# Side-chain swaps in an antibody Fv modelled against a bacterial nuclease-like domain

The target was a bacterial Phage-Barnase-EndoU-ColicinE5/D-RelE like nuclease 3 domain-containing protein.

Target sequence: MHESVLSRNGVPIRLTDERWAHITEEHCELAGMRLEALETVSNPSRILAGGDGELLAVREISANKHLVVVYREFENDGFIITAFLTSKTKSLNGRTQLWPS

Starting Fv, numbered sequentially along each chain: VH: QVQLKESGPGLVAPSQSLSITCTVSGLSLRNNALNWVRQPPGKGLEWLGMIWYNDQTEYNSTLKSRLSISKDNSKSQIFLKMNSLQTIDDARYYCVRYNLATGALDYWGQGTLVTVSA VL: QAVVTQESALTTSPGETVTLTCRSSTGAITKSNNVNWVQEKPDHLFTGLIGATSRRLPGVPARFSGSLIGDKAALTITGAQTEDEAIYFCALALDKQWVFGGGTKLTVL

This is the structural model for those sequences.
């Protein structure tokens, strides 16, 4: 039904089957990468600020290919909103880096 | 309501070690990051280091050889140990929460004054 | 060692707009530096105002805003109030460390 991983801040972040299906409908290149998305939340290379309180966990999964997982974190729980692959690191580098500090 | 309260020895002899405790209420150390910051008398602020929920630490690189930060989740306490104190270490020492979600050093304790005197 | 520089003192009047700045010896300040602004009131009462360069913390009045202007970070108080008289520190995240500015004493007359 759903899986959770601890964020870099120790907060459980959930991903439901329904949410993953919506994500892969919008981003078909992510098919089969559910575990990589969860791993990116728990073990990112960096965490960036989104536009409206969301967080972006980023991890390079292969040369010039980055998995970005967008999530929300509340005091005691959170959830994955969406994810995508990108090679465009310049747009990521322009965001506030929340971790590592 | 969140409260951070530092307690320490007040007076320390030169070359001795400092131990300070921050007692935290209203937050769980199991999902929060905490920092130590000091302010020498009449001067600005100096960051000392931090500890993450999983005990990973980061330290001010110029002070790293003298610092140790640890915690006890069950007691809701964060600890600072600093070795080889000299008079330049006179300061008010603060416990500070880093809120990853906002990127902010948002909650500050009242601080505890430490004086190094011969 | 990175040095973060702020105005030592500024004076304003109630209702005026005042801008405090923060500069780094290492180069232009960017969003990656996660600029924080912190207010110190007597006696040693510290309160966070801004995180992530421009994000106002809960309970902070809307007159406070954080931004980047050129190569500096800025805290702008639009319509200063007498209770805004305080010392304001900026802090930058640099190489897994926090570096604080020297603080700006704001007087509101």
């Amino acid at each position: 039904m759903h899986e959770s991983v601890l964020s870099r801040n120790g907060v459980p972040i959930r991903l439901t089957d329904e949410r993953w299906a919506h994500i892969t409908e919008e981003h078909c290149e992510l098919a089969g990468m559910r575990l990589e998305a969860l791993e990116t939340v728990s073990n990112p290379s960096r965490i960036l600020a989104g536009g409206d309180g969301e967080l972006l966990a980023v991890r390079e999964i292969s040369a010039n290919k980055h998995l970005v997982v967008v999530y929300r974190e509340f005091e005691n729980d959170g959830f994955i909103i969406t994810a995508f692959l990108t090679s465009k690191t310049k747009s990521l580098n322009g965001r506030t880096q929340l971790w590592p500090s | 309501q969140v409260q951070l309260k530092e307690s320490g020895p007040g007076l320390v002899a030169p070359s001795q070690s400092l131990s300070i405790t921050c007692t935290v209420s209203g937050l769980s150390l199991r999902n929060n990051a905490l920092n130590w910051v000091r302010q020498p008398p009449g001067k600005g602020l100096e960051w000392l280091g931090m500890i993450w929920y999983n005990d990973q630490t980061e330290y001010n690189s110029t002070l790293k050889s003298r610092l140790s930060i640890s915690k006890d989740n069950s007691k809701s306490q964060i600890f600072l140990k600093m070795n080889s104190l000299q008079t330049i270490d006179d300061a008010r020492y603060y416990c500070v929460r880093y809120n990853l979600a906002t990127g902010a050093l948002d909650y500050w304790g009242q601080g505890t004054l430490v004086t190094v005197s011969a | 060692q990175a040095v973060v520089t702020q105005e030592s003192a500024l004076t304003t009047s109630p209702g005026e707009t005042v801008t405090l700045t923060c500069r780094s010896s290492t180069g232009a300040i960017t969003k990656s530096n996660n600029v924080n602004w912190v207010q110190e009131k007597p006696d040693h009462l510290f309160t966070g105002l801004i995180g992530a360069t421009s994000r106002r913390l809960p309970g902070v009045p809307a007159r406070f805003s954080g931004s980047l202007i050129g190569d500096k970070a800025a805290l702008t108080i639009t319509g200063a109030q007498t209770e805004d008289e305080a010392i304001y520190f900026c802090a930058l995240a640099l190489d897994k460390q926090w570096v604080f500015g020297g603080g700006t004493k704001l007087t509101v007359l």

All structures and outcomes were computed, and none was tested experimentally.

## Trial 1

The starting design received VH N54W, VL N34Y and VL K96N. VH N54 had grazed target R8, VL N34 had rested against target T96, and VL K96 had contacted target P100 and hydrogen-bonded with S101, backbone to backbone. The model suggested that these swaps greatly loosened binding. The variant could not be placed reliably. Two new aromatic rings may have crowded the interface, but no swap could be blamed individually.

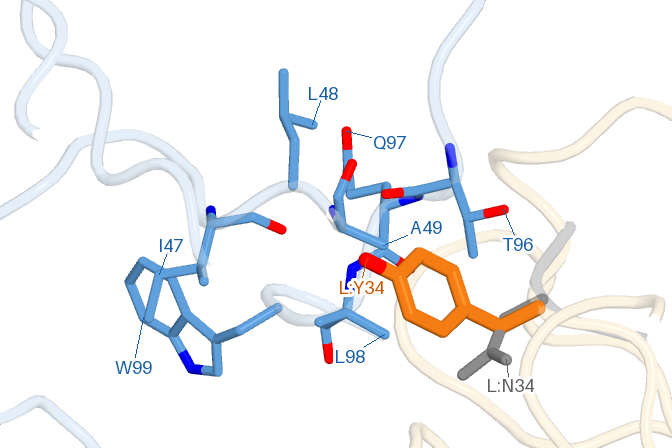
VL N34Y, laid onto the parent's pose near target T96, Q97 and L98, with the old side chain gray, the new one orange and target residues blue. Only one of the repeated predictions is pictured each time, with dashes for its possible hydrogen bonds; the text follows the consensus of the predictions, so the two can differ.

## Trial 2

This trial combined VH Y53Q, N54Q and Y98L. VH Y53 had lain across target R8, N9 and G10, VH N54 had brushed R8, and VH Y98 had hydrogen-bonded to the target L98 backbone. The predicted verdict was a severely impaired binder. No dependable pose emerged, perhaps because glutamine lacks tyrosine's flat face and leucine lacks its hydroxyl.

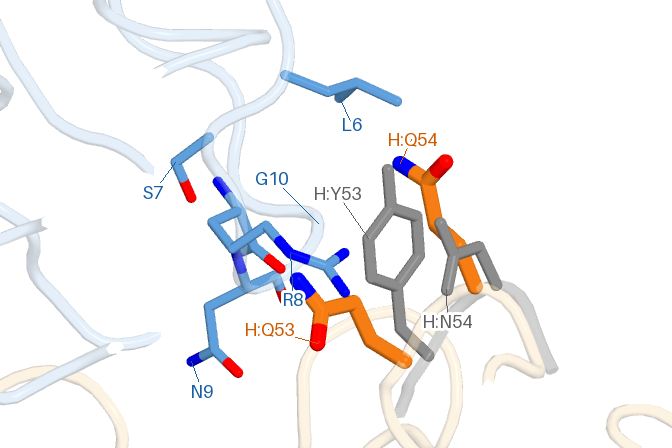
VH Y53Q and N54Q, laid onto the parent's pose beside target L6 to G10.

## Trial 3

VH Y53L removed the ring covering target R8 to G10, while VH L100W enlarged a side chain nestled against target N9 and L98. The complex was predicted to form far less readily than the parent's. Its geometry remained uncertain. Leucine may have covered the loop poorly, or tryptophan may have been too large.

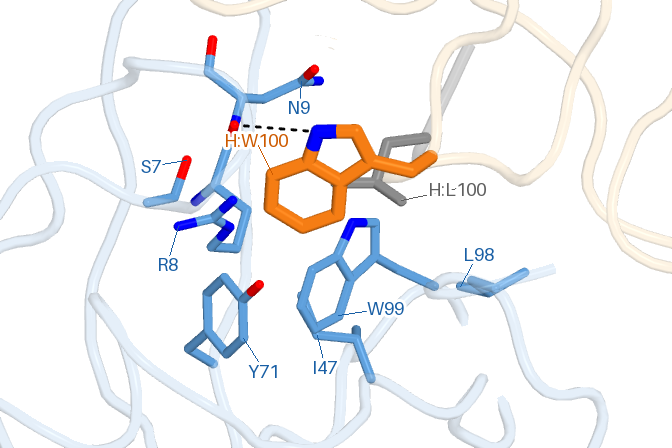
VH L100W near target N9, Y71, L98 and W99.

## Trial 4

The swaps were VH W52M, whose ring had leaned on target R8 and W99, and VL A93Y, whose methyl group had met target S101. Much weaker binding than the parent's was expected. The model settled on no credible arrangement. Losing a broad aromatic surface and adding bulk at the target's C-terminal end were both plausible causes.

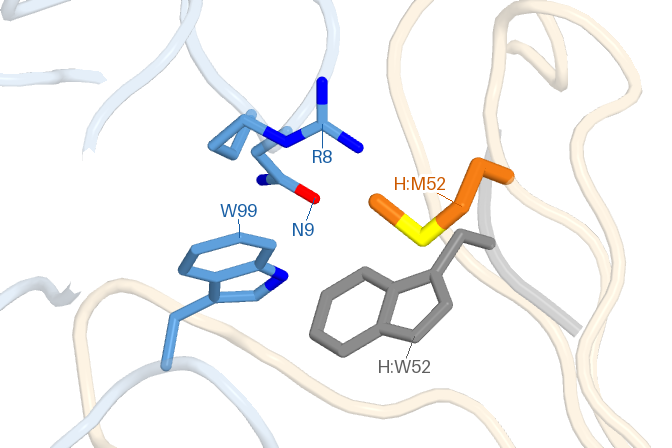
VH W52M beside target R8, N9 and W99.

## Trial 5

VL N34L alone replaced the CDR-L1 asparagine touching target T96. Modelling suggested that it loosened binding sharply. Although leucine is similar in size, the Fv no longer docked convincingly, which hinted that the small, neutral amide mattered for fit or loop shape.

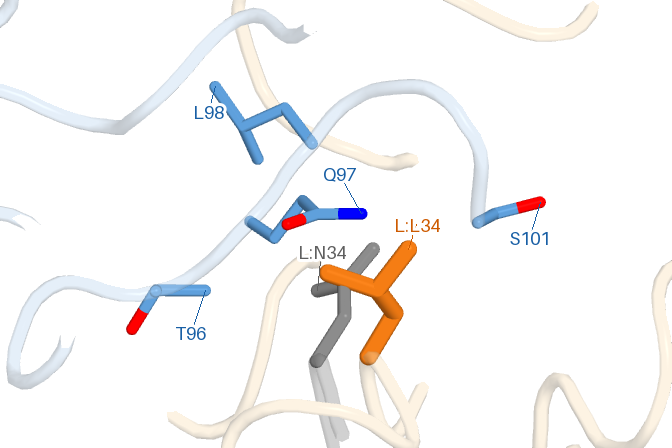
VL N34L near target T96, Q97, L98 and S101.

## Trial 6

VH R30S shortened a residue that had skimmed target N9 and G10, and VH Y98P replaced the hydrogen-bond partner of target L98. The computed verdict was a greatly impaired binder. No trustworthy pose was found. Proline could not supply the tyrosine's bond and may have distorted CDR-H3, although the serine's share was unknown.

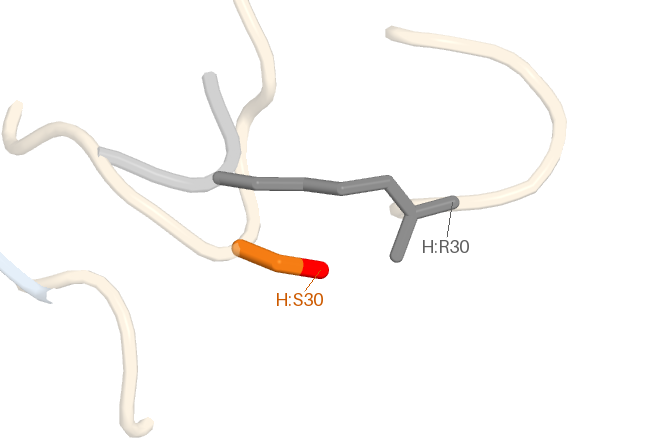
VH R30S, with no target residue close enough to draw.

## Trial 7

VL S54T added a methyl group to a CDR-L2 residue with no lasting target contact. The complex was predicted to form far more readily, and this variant became the parent. The threonine also made no steady contact. Elsewhere, VH R97 gained a salt bridge with target E75, and VL K31 and S32 gained backbone-to-backbone hydrogen bonds with target T96 and Q97, respectively, while VL A52 lost its packing against T96. The effect was presumably indirect, and the contacts did not reveal how it arose.

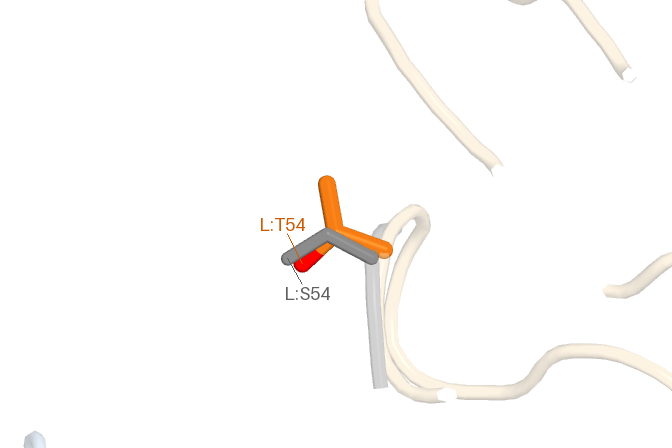
VL S54T, with no target residue within drawing range.

## Trial 8

VH N99R and VL D95N came together. The former position had lacked stable target contact, and the latter had just reached target S101. Stronger binding than the parent's was expected, and both swaps were kept. VH R99 lay against target E75 and formed a salt bridge with it, while VL N95 remained marginal. A second positive charge at this glutamate was the likelier explanation, though it was not tested alone.

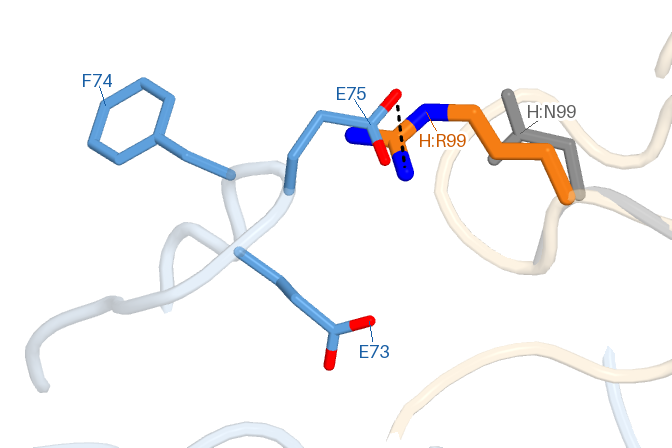
VH N99R beside target E73, F74 and E75.

## Trial 9

The swaps were VH N54D, VL R55P and VL A93G. The old residues had, respectively, grazed target R8, hydrogen-bonded to the target G50 backbone and pressed against target S101. The modelled complex suggested tighter binding, so all three were carried forward. VH D54 formed a salt bridge with R8, whereas VL P55 lost steady contact and VL G93 only skimmed S101. The charge pair may have outweighed those losses, or the VL swaps may have helped through loop shape.

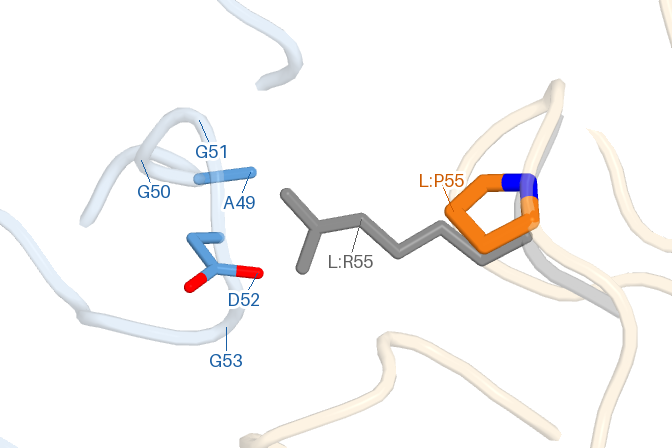
VL R55P near target A49 to G53.

## Trial 10

This trial joined VH Y53H, VH G103S and VL L94W. VH Y53 had covered target R8 to G10, VH G103 had brushed target L98, and VL L94 had shared a backbone hydrogen bond with target S101. The predicted verdict was an impaired binder. VH H53 hydrogen-bonded to the R8 and G10 backbones but no longer packed against R8; the other two positions kept their contacts. VH R99 gained a bond to the target F74 backbone, and VH N31 lost its bond to target N9. The new polar contacts apparently did not compensate for the losses.

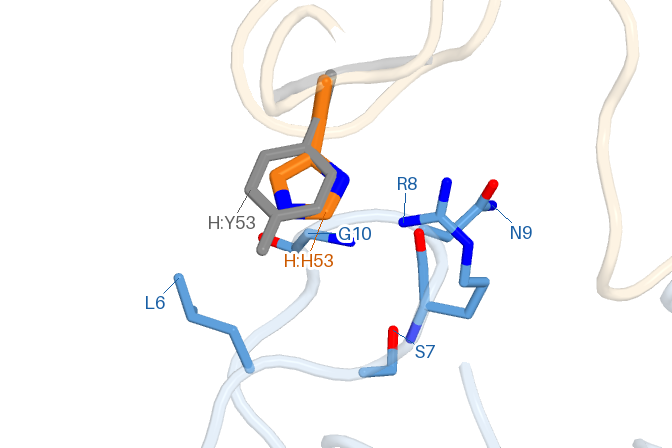
VH Y53H beside target L6 to G10.

## Trial 11

VH D54Q neutralized the salt-bridge partner of target R8, and VH L100H replaced the leucine against target N9 and L98. The complex was predicted to form much less readily. VH Q54 made no lasting contact, while VH H100 hydrogen-bonded to N9 and packed against N9 and target W99 instead of L98. VH W52 also lost its packing against R8, and VH N31 its bond to target N76. A weakened hold on R8 and L98 probably contributed.

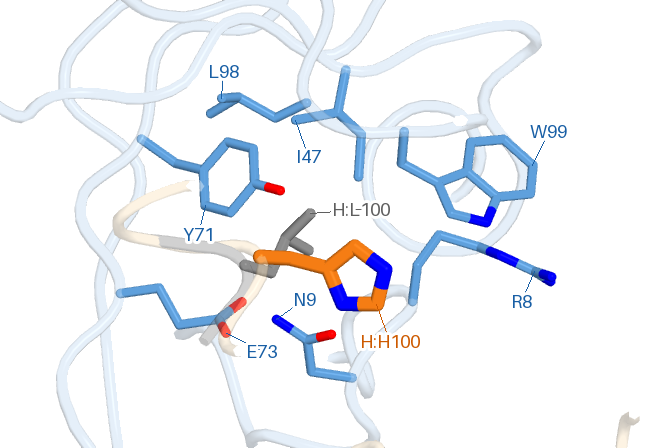
VH L100H among target N9, Y71, L98 and W99.

## Trial 12

The swaps were VH N32D, VH R99L and VL G93T. VH N32 had lightly touched target N9 and E75, VH R99 had paired with E75, and VL G93 had grazed target S101. Far weaker binding than the parent's was expected. VH D32 hydrogen-bonded to N9 but sat near the like-charged target E73, and VH L99 lost E75. VL T93 packed against S101 and VL A52 regained target T96, yet VH N31 lost target G10, V11 and N76. Making the Fv more negative opposite two glutamates was a likely cause.

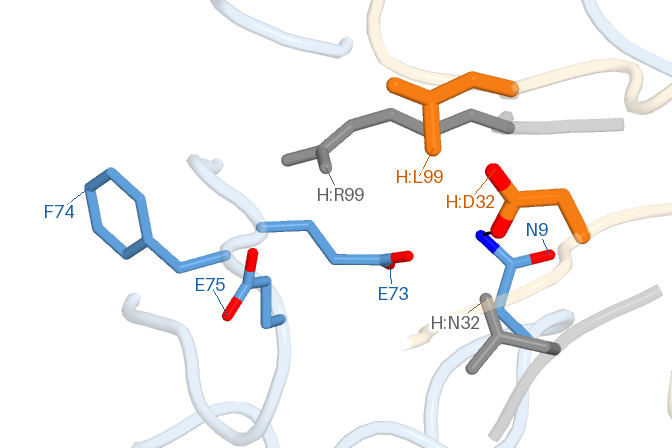
VH N32D and R99L near target N9, E73, F74 and E75.

## Trial 13

VH Y98K replaced the tyrosine bonded to the target L98 backbone, while VL N33L and G93L altered residues in faint contact with target T96 and S101, respectively. The model suggested drastically looser binding. It gave no reliable placement, as in both earlier trials that removed this tyrosine, although other swaps accompanied it each time.

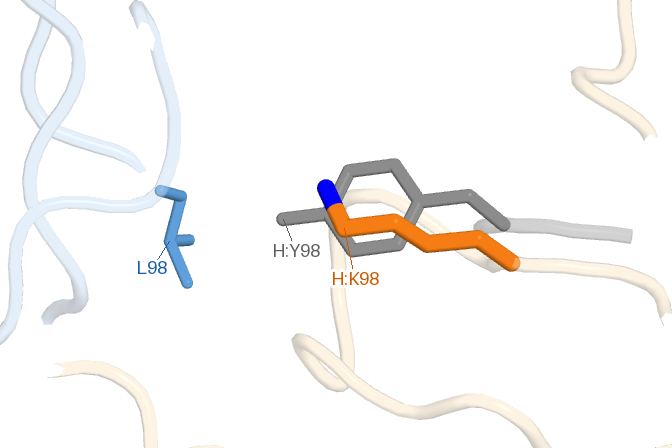
VH Y98K beside target L98.

## Trial 14

VL N34E and A52G changed two residues that had lightly touched target T96 and L98, with VL N34 also reaching Q97. The computed verdict was a much poorer binder. VL E34 packed against L98, and VL G52 remained peripheral. The contacts did not explain so large a drop, though a charge beside that hydrophobic side chain could have been costly.

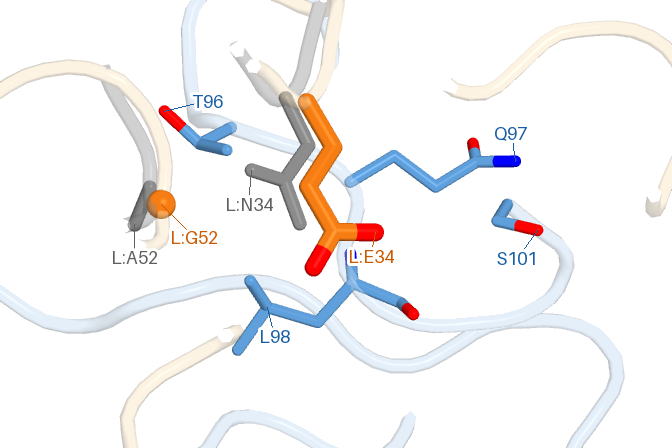
VL N34E and A52G near target T96, Q97, L98 and S101.

## Trial 15

This trial combined VH N31K, VH R99D and VL S32A. VH N31 had hydrogen-bonded with target N9, E75 and N76 and contacted G10 and V11. VH R99 had paired with E75, and VL S32 had shared a backbone bond with target Q97. The complex was predicted to form far less readily. The Fv adopted a different pose, with VH K31 salt-bridged to target E18, VL A32 backbone-bonded to E75 and VH D99 disengaged. Losing the asparagine's network and reversing the charge facing E75 plausibly disfavored the earlier arrangement.

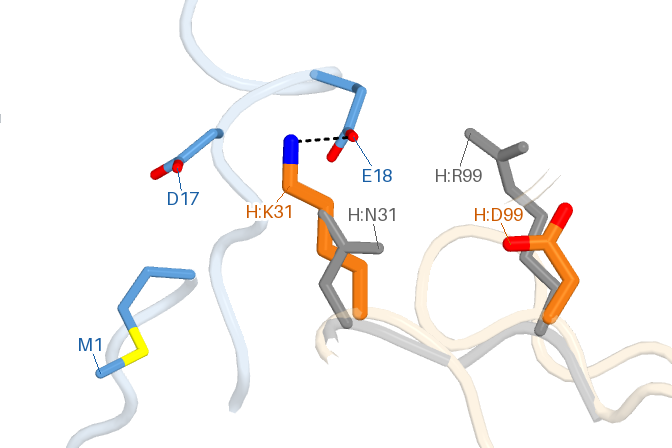
VH N31K and R99D, with the parent laid onto the new pose and target M1, D17 and E18 drawn.

## Final design and target preferences

The best design came from trial 9 and carried VH N54D and N99R with VL S54T, R55P, A93G and D95N. It had a confidently modelled interface and was predicted to bind far better than the starting Fv.

Final sequence: VH: QVQLKESGPGLVAPSQSLSITCTVSGLSLRNNALNWVRQPPGKGLEWLGMIWYDDQTEYNSTLKSRLSISKDNSKSQIFLKMNSLQTIDDARYYCVRYRLATGALDYWGQGTLVTVSA VL: QAVVTQESALTTSPGETVTLTCRSSTGAITKSNNVNWVQEKPDHLFTGLIGATTPRLPGVPARFSGSLIGDKAALTITGAQTEDEAIYFCALGLNKQWVFGGGTKLTVL

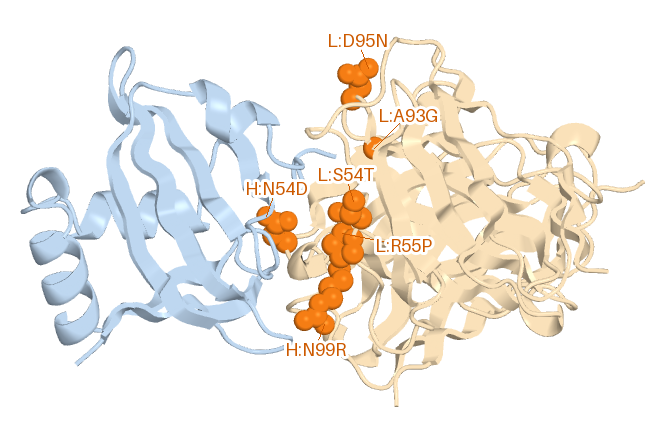
The final complex, with the target pale blue, the Fv pale orange and side chains differing from the start as orange spheres.

The predictions favored aromatic VH W52 and Y53 against the target R8 loop, with acidic VH D54 and polar VH Q56 engaging R8 itself. Target E75 suited the arginines at VH 97 and 99, and the amide of VH N31 linked target N9 to E75 and N76. Target L98 suited a hydrogen-bonding tyrosine at VH 98 and a leucine at VH 100. The target's tail was held largely through backbone bonds, by VL K31 and S32 at T96 and Q97 and by VL 94 to 96 at S101. Threonine was preferred to serine at VL 54, despite making no steady contact.

The predictions disfavored replacing VL N34 or the VH aromatics, adding negative charge near target E73 and E75, and enlarging VL 93, although most of that evidence came from combined swaps.